Side-chain changes in a nanobody directed at a cysteine desulfurase

A phenylalanine projecting from a helix, with acidic and amide side chains along the neighbouring turns, marked the site on this target, a cysteine desulfurase from Schleiferilactobacillus (or possibly one domain of it). The binder was a nanobody of 119 residues.

Target sequence: MAIKPVAKVTGDSVSYKLSAGIKRYALMDVGFQETRAGNFQYDRSLSTEGPYSPSFRLKITIAKDFSGLQMTTTDVSGLRAVNIFQKKETQGAVEQYHFLIDNLIERDILEPVK

Starting nanobody: QLQLVESGGGLVQPGGSLRLSCEASGFTLSSYMNYWYRQAPGKQRELVAFILRSGKTGYADSVKGRFTISRDNAKNTVYLQMNSLRPEDTAIYYCVTVDPTRGSLERYWGKGTPVTVSS

The two are predicted to dock like this:
């Protein structure tokens, strides 16, 4: 897992960086959890059927000093990276992924980088 | 009850323009994230444009420079101005609203308005 200033999930055409305006309280409000090392971890279902449906996951780790992030989309286990953009059956996951990312942009956590 | 009603679709020649409207009732549109999606027959639904609560906007690469999203808070309406239309813009266009204050990011979809670009 490499934390870098710019991150992209496999298959996405858009990369992201941390917003210059990023604040710890915004991270907590959107559901990041602080680790013992002080990093921030985010893990959300990409299901449109509810929190108990098995689904792909979006995982984001942000360094405690806000120097960078890592992003991945995974299978339901949270352990195996997957490309959600390749298949028709994952269209709902892609839509939910973008809604989650847009909320992070809204809260000044992420910014898109082309 | 919450409703999204799209209008303004129709048949137009290549190079023409249309303005789509999405009027909301039962809630205040500017309190939500607002999107236009489209789906052509036999294709996956795809994002066209969005406008966030802050007013920040974004566009799919295929429509940048030709389409403009805007919001009129007094009319509780989101617009999509579509200029320089091409046959590949033919699709059913959907207004989508997402509530970012709920943990599940609840989504509300309109019924869609068809757009056909053909000579």
């Amino acid at each position: 897992m490499a934390i870098k200033p710019v991150a992209k999930v496999t298959g996405d055409s858009v990369s992201y960086k941390l917003s210059a305006g990023i604040k710890r309280y915004a991270l907590m409000d959107v559901g990041f959890q602080e680790t013992r090392a002080g990093n921030f971890q985010y893990d959300r279902s990409l299901s449109t059927e509810g929190p108990y449906s098995p689904s792909f996951r979006l995982k984001i780790t942000i360094a405690k000093d806000f120097s960078g992030l890592q992003m991945t989309t995974t299978d339901v286990s949270g352990l195996r990276a997957v490309n959600i953009f390749q298949k028709k059956e994952t269209q709902g996951a892609v839509e939910q992924y973008h809604f989650l990312i847009d909320n992070l942009i809204e809260r000044d956590i992420l910014e898109p980088v082309k | 009850q919450l409703q999204l009603v799209e209008s303004g679709g129709g048949l137009v020649q290549p190079g023409g323009s249309l303005r789509l409207s999405c009027e909301a009732s039962g809630f205040t549109l500017s309190s939500y994230m607002n999107y236009w999606y489209r789906q052509a027959p036999g294709k996956q639904r795809e994002l066209v444009a969005f406008i966030l609560r802050s007013g920040k906007t974004g566009y799919a690469d295929s429509v940048k420079g030709r389409f403009t999203i805007s919001r009129d808070n007094a009319k509780n309406t989101v617009y999509l101005q579509m200029n320089s239309l091409r046959p590949e813009d033919t699709a059913i266009y959907y207004c989508v609203t997402v509530d970012p204050t709920r943990g599940s990011l609840e989504r509300y979809w309109g019924k869609g308005t068809p757009v056909t670009v053909s000579s």

Numbering runs sequentially along each chain and follows no antibody scheme. In the starting model that phenylalanine, target F99, lay against binder Y35, Y37, V98, L105 and R107. Further along the helix, CDR1 met target D102 and N103, and CDR2 met target E106. In the other direction, the nanobody framework reached target K88, Q91 and E95.

All structures and binding changes were computed predictions, and none was measured at the bench. Each step mutated the template, meaning the best design up to that point.

Step 1. The first mutation was Y35E, and predicted affinity for the target fell sharply. Binder Y35, in CDR1, had rested against target F99 and D102 and hydrogen-bonded to the aspartate. With glutamate there, the nanobody could not be placed reliably. Removing a ring beside the phenylalanine while bringing a negative charge toward D102 was a plausible cause. The starting design remained the template.

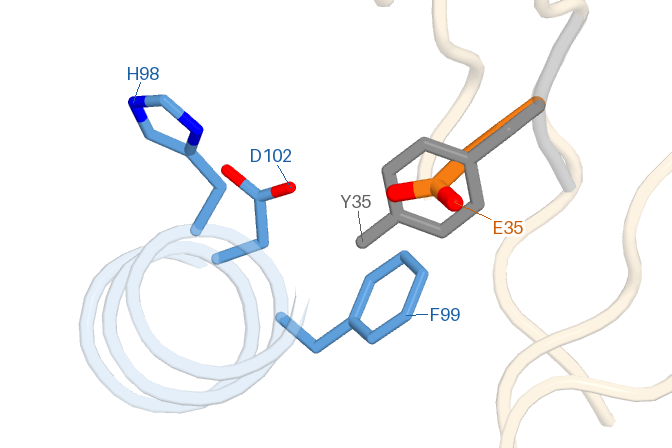
Y35E overlaid on the earlier pose, with the old side chain in gray, the new one in orange, and target H98, F99 and D102 in blue. Dashes in these pictures mark polar contacts in a single prediction; the description keeps to bonds found in a majority of the models.

Step 2. Carrying V98Y, the nanobody was predicted to bind far more weakly than the template. This CDR3 valine had made a compact nonpolar contact with target F99, and the variant gave no trustworthy arrangement of the complex. The much larger tyrosine probably lacked room against the helix, so valine stayed.

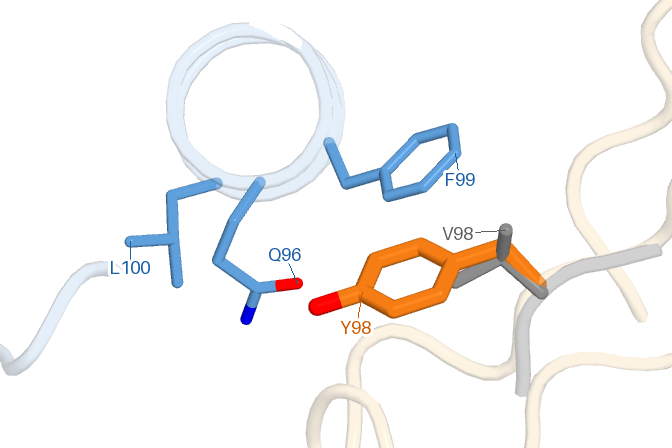
V98Y overlaid on the earlier pose, beside target Q96, F99 and L100.

Step 3. For R107A, the computed verdict was a gain in binding. The binder's arginine, in CDR3, had touched target T48 and F99 and hydrogen-bonded to target Q96, whereas alanine kept only the F99 contact. Lost contacts do not explain an improvement, although a long, flexible, charged side chain may have been costly to confine there. R107A entered the template.

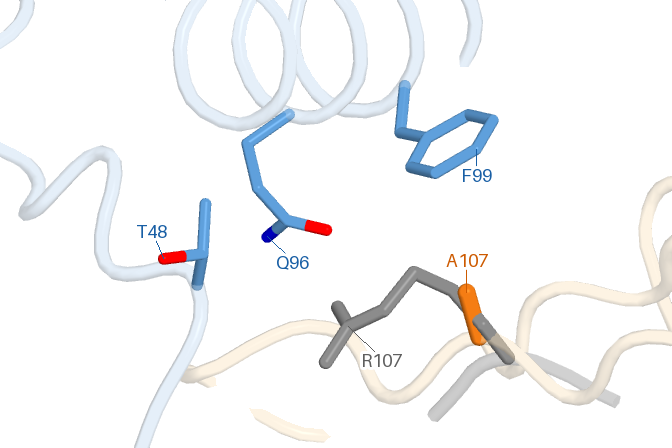
Binder mutation R107A with target T48, Q96 and F99.

Step 4. Relative to the template, L52H seemed to leave predicted complex formation unaffected. The CDR2 leucine had leaned on target E106. Histidine did too, and it also touched and hydrogen-bonded to target D102. Elsewhere, binder M33 lost contact with D102 while binder V96 reached target F99. These exchanges may have roughly cancelled, and leucine was retained.

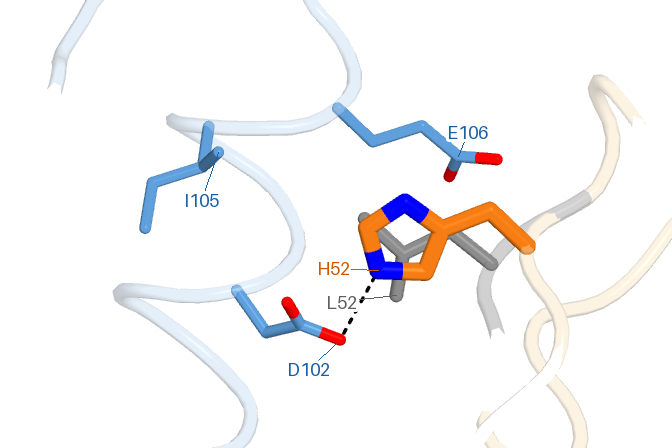
L52H alongside target D102, I105 and E106.

Step 5. The upshot of Y35L was that modelled binding deteriorated badly. No dependable pose emerged, and the mutation was dropped. Leucine is hydrophobic, but it offers neither a flat ring for target F99 nor a hydroxyl for target D102. Since an uncharged replacement also failed, charge repulsion was unlikely to be the whole story at this position.

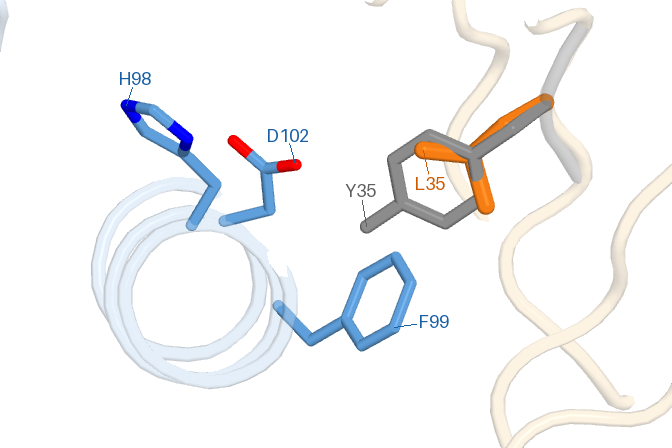
Y35L superimposed on the earlier pose, with target H98, F99 and D102.

Step 6. Next came V98L, and expected affinity dropped steeply. Where the binder's valine had sat against target F99, leucine left the complex too uncertain for contacts to be read. It adds just one carbon and moves the branch point outward, which suggested that shape mattered here as well as hydrophobicity. The template kept valine.

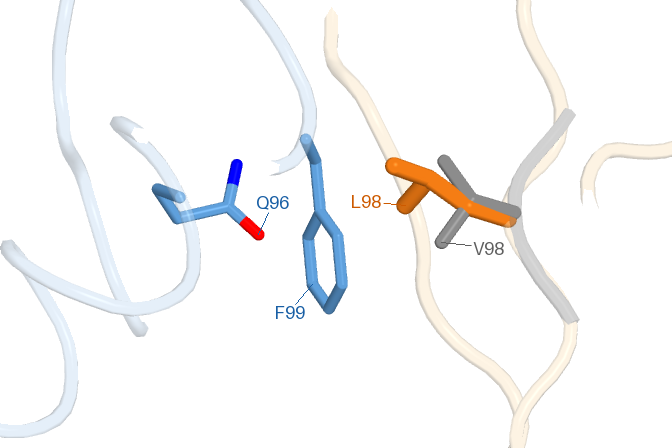
V98L superimposed on the earlier pose, with target Q96 and F99.

Step 7. With Y35H, the nanobody was predicted to be a weaker binder than the template. Histidine preserved the hydrogen bond to target D102 but lost the tyrosine's packing against F99 and D102. The pose shifted, with binder Q44 leaving target Q91 for F85 and Q86, and binder M33 and R53 losing their packing on target N103 and E106, respectively. A smaller polar ring apparently did only part of the tyrosine's job, and it was not adopted.

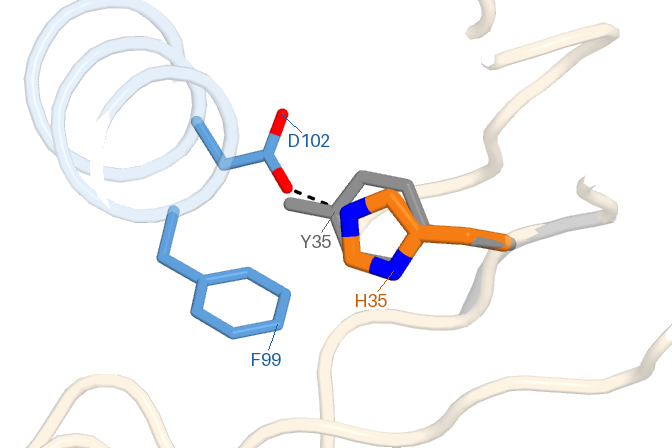
Y35H with target F99 and D102, the old binder overlaid on the new pose.

Step 8. The prediction for M33V was a heavy loss of binding. Binder M33, in CDR1, had lain across target D102 and N103, and the valine variant had no convincing placement. A short side chain branched near the backbone probably could not follow the helix surface as flexible methionine did. Methionine stayed.

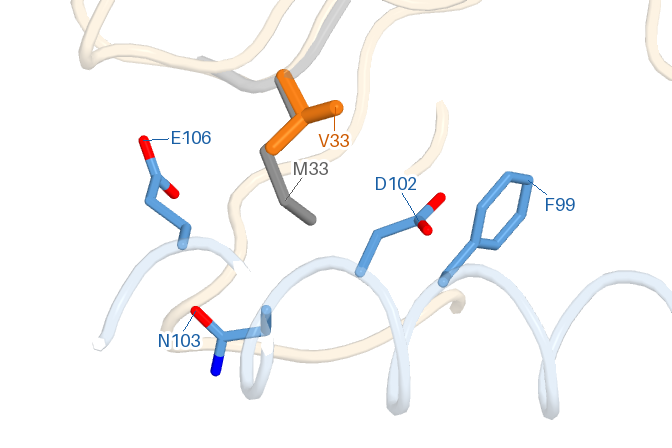
M33V set on the earlier pose, near target F99, D102, N103 and E106.

Step 9. Compared with the template, P100I strongly favored complex formation in the model. The CDR3 proline had only grazed target N103 and E106, but isoleucine settled against target F99, L100 and N103. The backbone of binder T101, R102 and S104 also gained hydrogen bonds to R44, on a target strand. Isoleucine likely covered the helix's hydrophobic patch more fully, and removing proline's constraint may have let the loop reach the arginine. P100I joined R107A in the template.

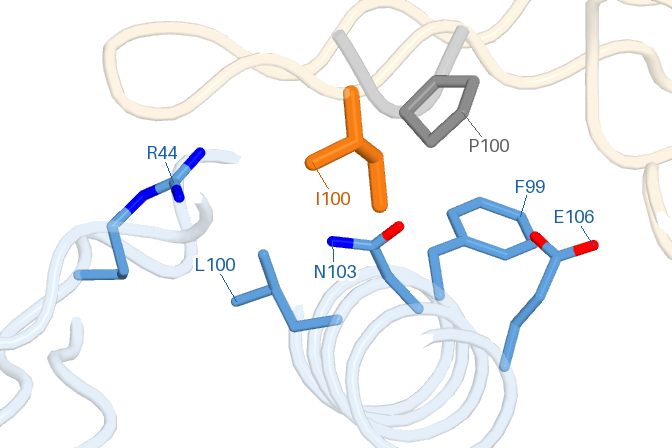
P100I among target R44, F99, L100, N103 and E106.

Step 10. The result for Y35V was a severe decline in predicted binding. Valine could not be expected to reproduce the tyrosine's reach to target F99 or its hydrogen bond to D102, and no reliable complex was obtained. Even with the improved CDR3, the interface still seemed to depend on this tyrosine, which was kept.

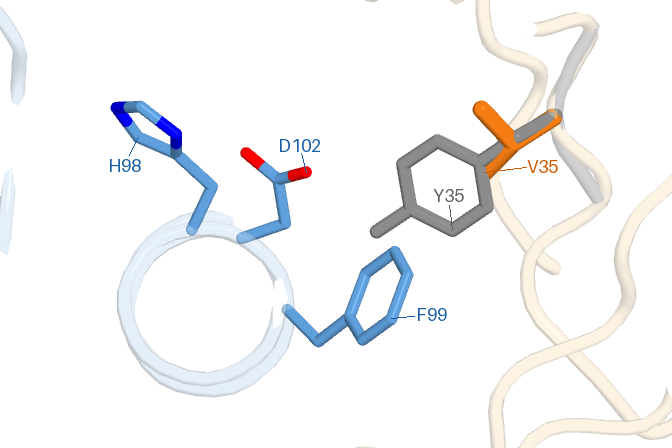
Y35V set on the earlier pose, near target H98, F99 and D102.

Step 11. S54R/G103T was tried next, and predicted affinity improved. In CDR2, binder S54 had hydrogen-bonded through its backbone to target E106. Arginine kept that bond, packed against E106, bonded to its backbone and formed a salt bridge with target D108, despite lying near the like charge of target R107. In CDR3, threonine merely brushed target R44, as glycine had, while binder R102 gained contact with target D29. The arginine offered the more obvious explanation, but neither mutation was tested alone. Both were carried forward.

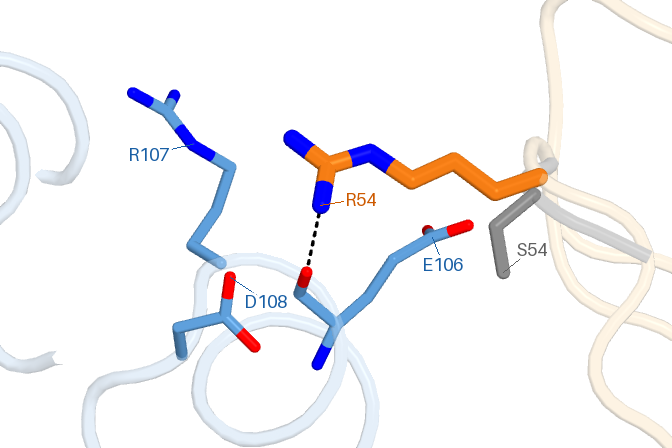
S54R with target E106, R107 and D108.

Step 12. Bearing M33K, the nanobody was expected to bind much more weakly than the template. Lysine touched and hydrogen-bonded to target N103 and made a salt bridge with target E106. However, methionine's packing on target D102 disappeared, as did a hydrogen bond from binder R53 to N103. Lysine may have competed with that arginine or paid too much to shed water. Despite its attractive charge pairing, it was rejected.

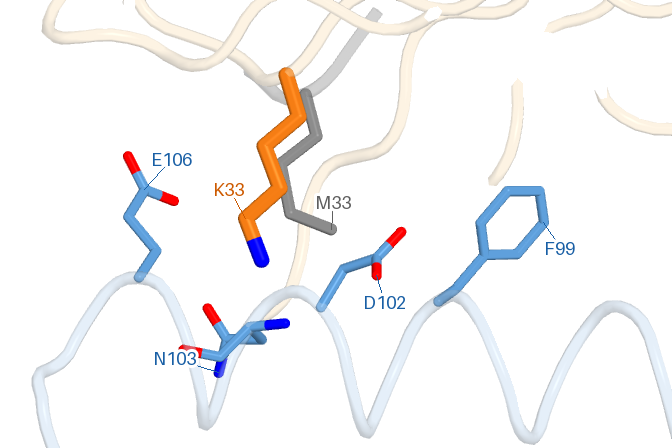
M33K facing target F99, D102, N103 and E106.

Step 13. The call on V98Y, now made in the updated template, was a large predicted loss of binding. This time the complex could be interpreted. Tyrosine touched target F99, as valine had, and added a hydrogen bond to target Q96, but binder L105 lost its own contact with F99. That fitted the idea that extra bulk here crowded the residues around the phenylalanine. Valine again remained.

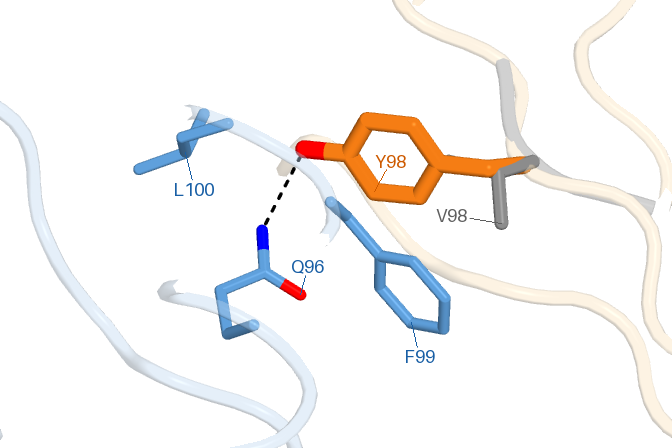
V98Y beside target Q96, F99 and L100.

Step 14. Against the template, R102P appeared to make little difference to modelled complex formation. The binder's CDR3 arginine had lain along target D29, V30 and G31. Proline gave up those contacts, and the salt bridge from binder R54 to target D108 was also lost, but the backbone hydrogen bond to target R44 survived. The main chain thus seemed to matter more than the side chain here. The template was unchanged.

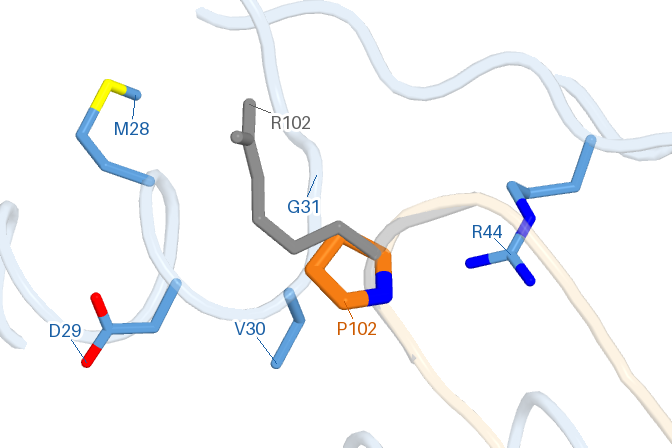
R102P with target M28, D29, V30, G31 and R44.

Step 15. The takeaway for L105T was that computed binding held steady. Leucine, in CDR3, had contacted target Q96, F99 and L100. Threonine retained the first two, lost L100 and hydrogen-bonded to target R44. Between the hydrophobic patch and that arginine, a polar bond could perhaps make up for some lost packing. With no clear advantage to threonine, leucine stayed.

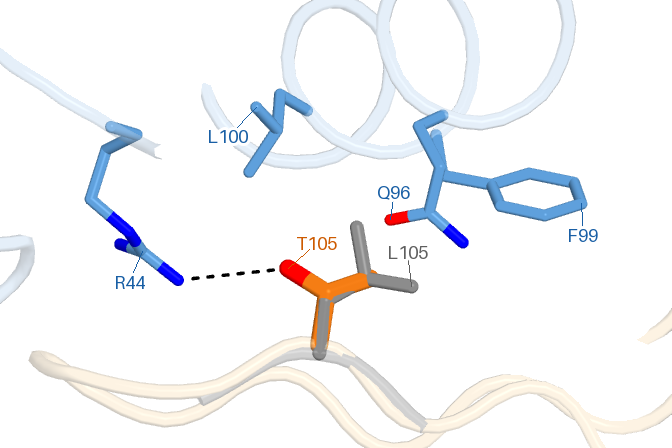
L105T among target R44, Q96, F99 and L100.

Step 16. The pair Y35H/V98I followed, and predicted affinity worsened greatly. Histidine kept the hydrogen bond to target D102 but packed against target H98 instead of F99 and D102. Isoleucine still touched target F99. Binder L52 and K56 picked up contacts along the helix, while binder R102 lost target D29. Y35H had already been harmful in an earlier template, and isoleucine's bulk may have added to the damage, but their shares could not be separated. Neither was kept.

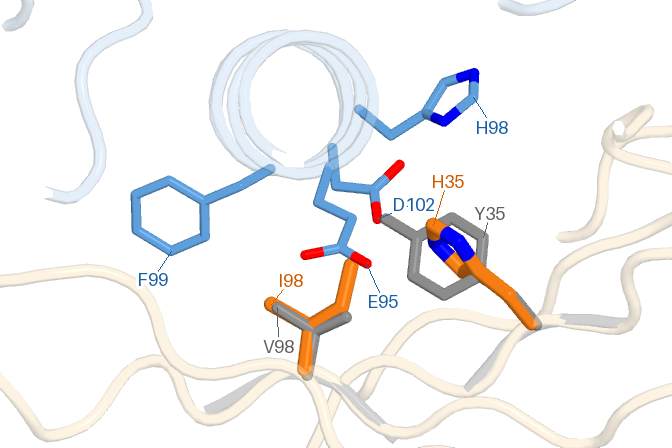
Y35H/V98I with target E95, H98, F99 and D102, the old binder overlaid on the new pose.

Step 17. Carrying M33L/T103N, the nanobody was modelled as a far weaker binder than the template. Leucine maintained methionine's contacts with target D102 and N103 and added E106. Asparagine, replacing a threonine that hardly met the target, touched target V30 and made hydrogen bonds with D29 and R44. Yet binder I100 came away from target F99 and L100, and binder R53 lost its bond to target N103 and approached the positive target R107. Those changes may have outweighed the additions, though neither mutation could be blamed individually. Both were dropped.

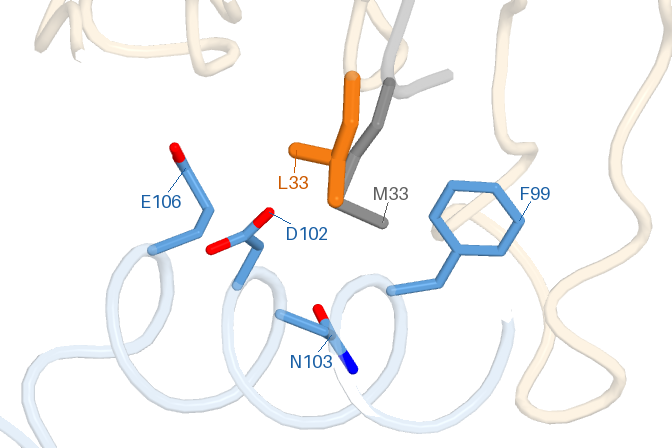
M33L facing target F99, D102, N103 and E106.

Step 18. For R102D, the prediction was essentially no change in binding. Of the arginine's contacts with target D29, V30 and G31, aspartate kept only V30, while the backbone still bonded to target R44. Tolerance of a charge reversal, as of proline earlier, supported a mainly backbone role for this position. Arginine remained in the template.

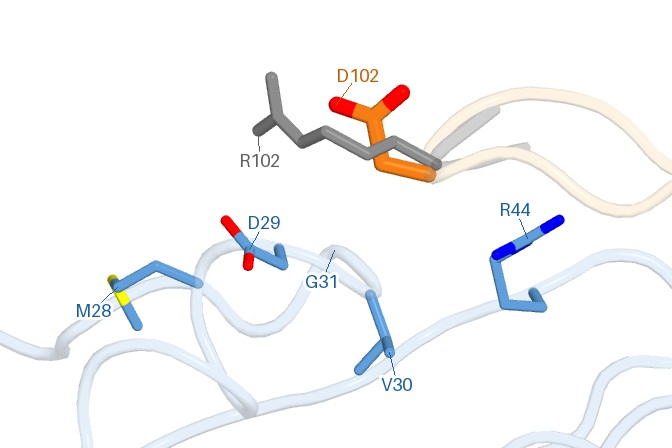
R102D with target M28, D29, V30, G31 and R44.

Step 19. Relative to the template, L105P/A107R seemed to leave predicted complex formation much as it was. Proline preserved leucine's contacts with target Q96, F99 and L100 and added a backbone hydrogen bond to Q96. Where alanine had only skimmed F99, the restored arginine touched target T48 and F99 and paired with target E95. Among other adjustments, binder Y35 lost its packing on target D102, and binder T101 its bond to target R44. Gains and losses may have balanced, and the pair was not adopted.

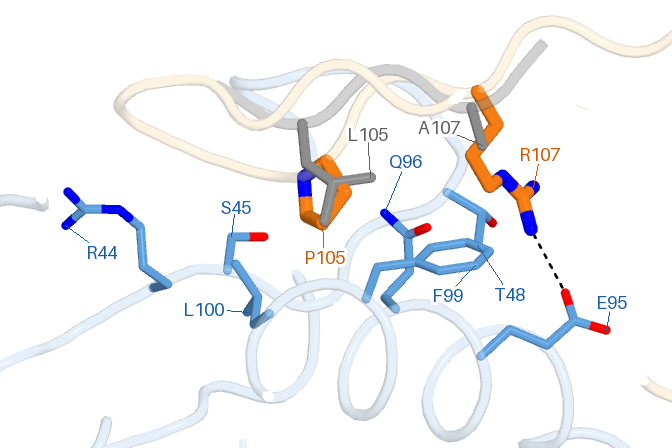
L105P/A107R with target R44, S45, T48, E95, Q96, F99 and L100.

The best design overall was the template established in step 11, carrying S54R/P100I/G103T/R107A. Its predicted binding was far better than that of the starting nanobody, and its interface was modelled with confidence.

Final nanobody: QLQLVESGGGLVQPGGSLRLSCEASGFTLSSYMNYWYRQAPGKQRELVAFILRRGKTGYADSVKGRFTISRDNAKNTVYLQMNSLRPEDTAIYYCVTVDITRTSLEAYWGKGTPVTVSS

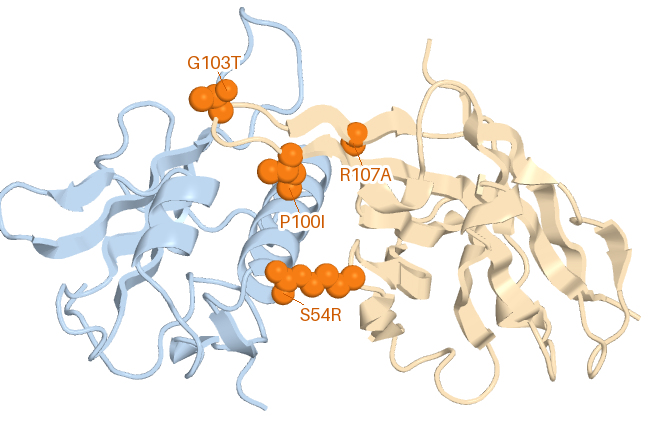
The whole final complex, with the target in pale blue, the binder in pale orange and the side chains that differ from the start as orange spheres.

Above all, the predictions favored a close fit around target F99 and the adjoining helix face. Binder position 35 called for tyrosine, which combined ring packing with a hydrogen bond to target D102. Position 98 did best with a small valine, position 100 with a hydrophobic isoleucine reaching target F99 and L100, and position 33 with a flexible, uncharged methionine. Alanine beat arginine at binder position 107 when that mutation was made alone.

Around this core, the favored design placed binder R53 and R54 by target E106 and D108, although R54 was only assessed together with T103, and it presented CDR3 backbone to target R44. Binder positions 102 and 105 tolerated the replacements tried, while R53 and the framework contacts went untested. The predictions argued against replacing binder Y35, enlarging V98, or putting a short branched or positively charged residue at position 33, and against gaining peripheral hydrogen bonds at the expense of packing on the target's phenylalanine.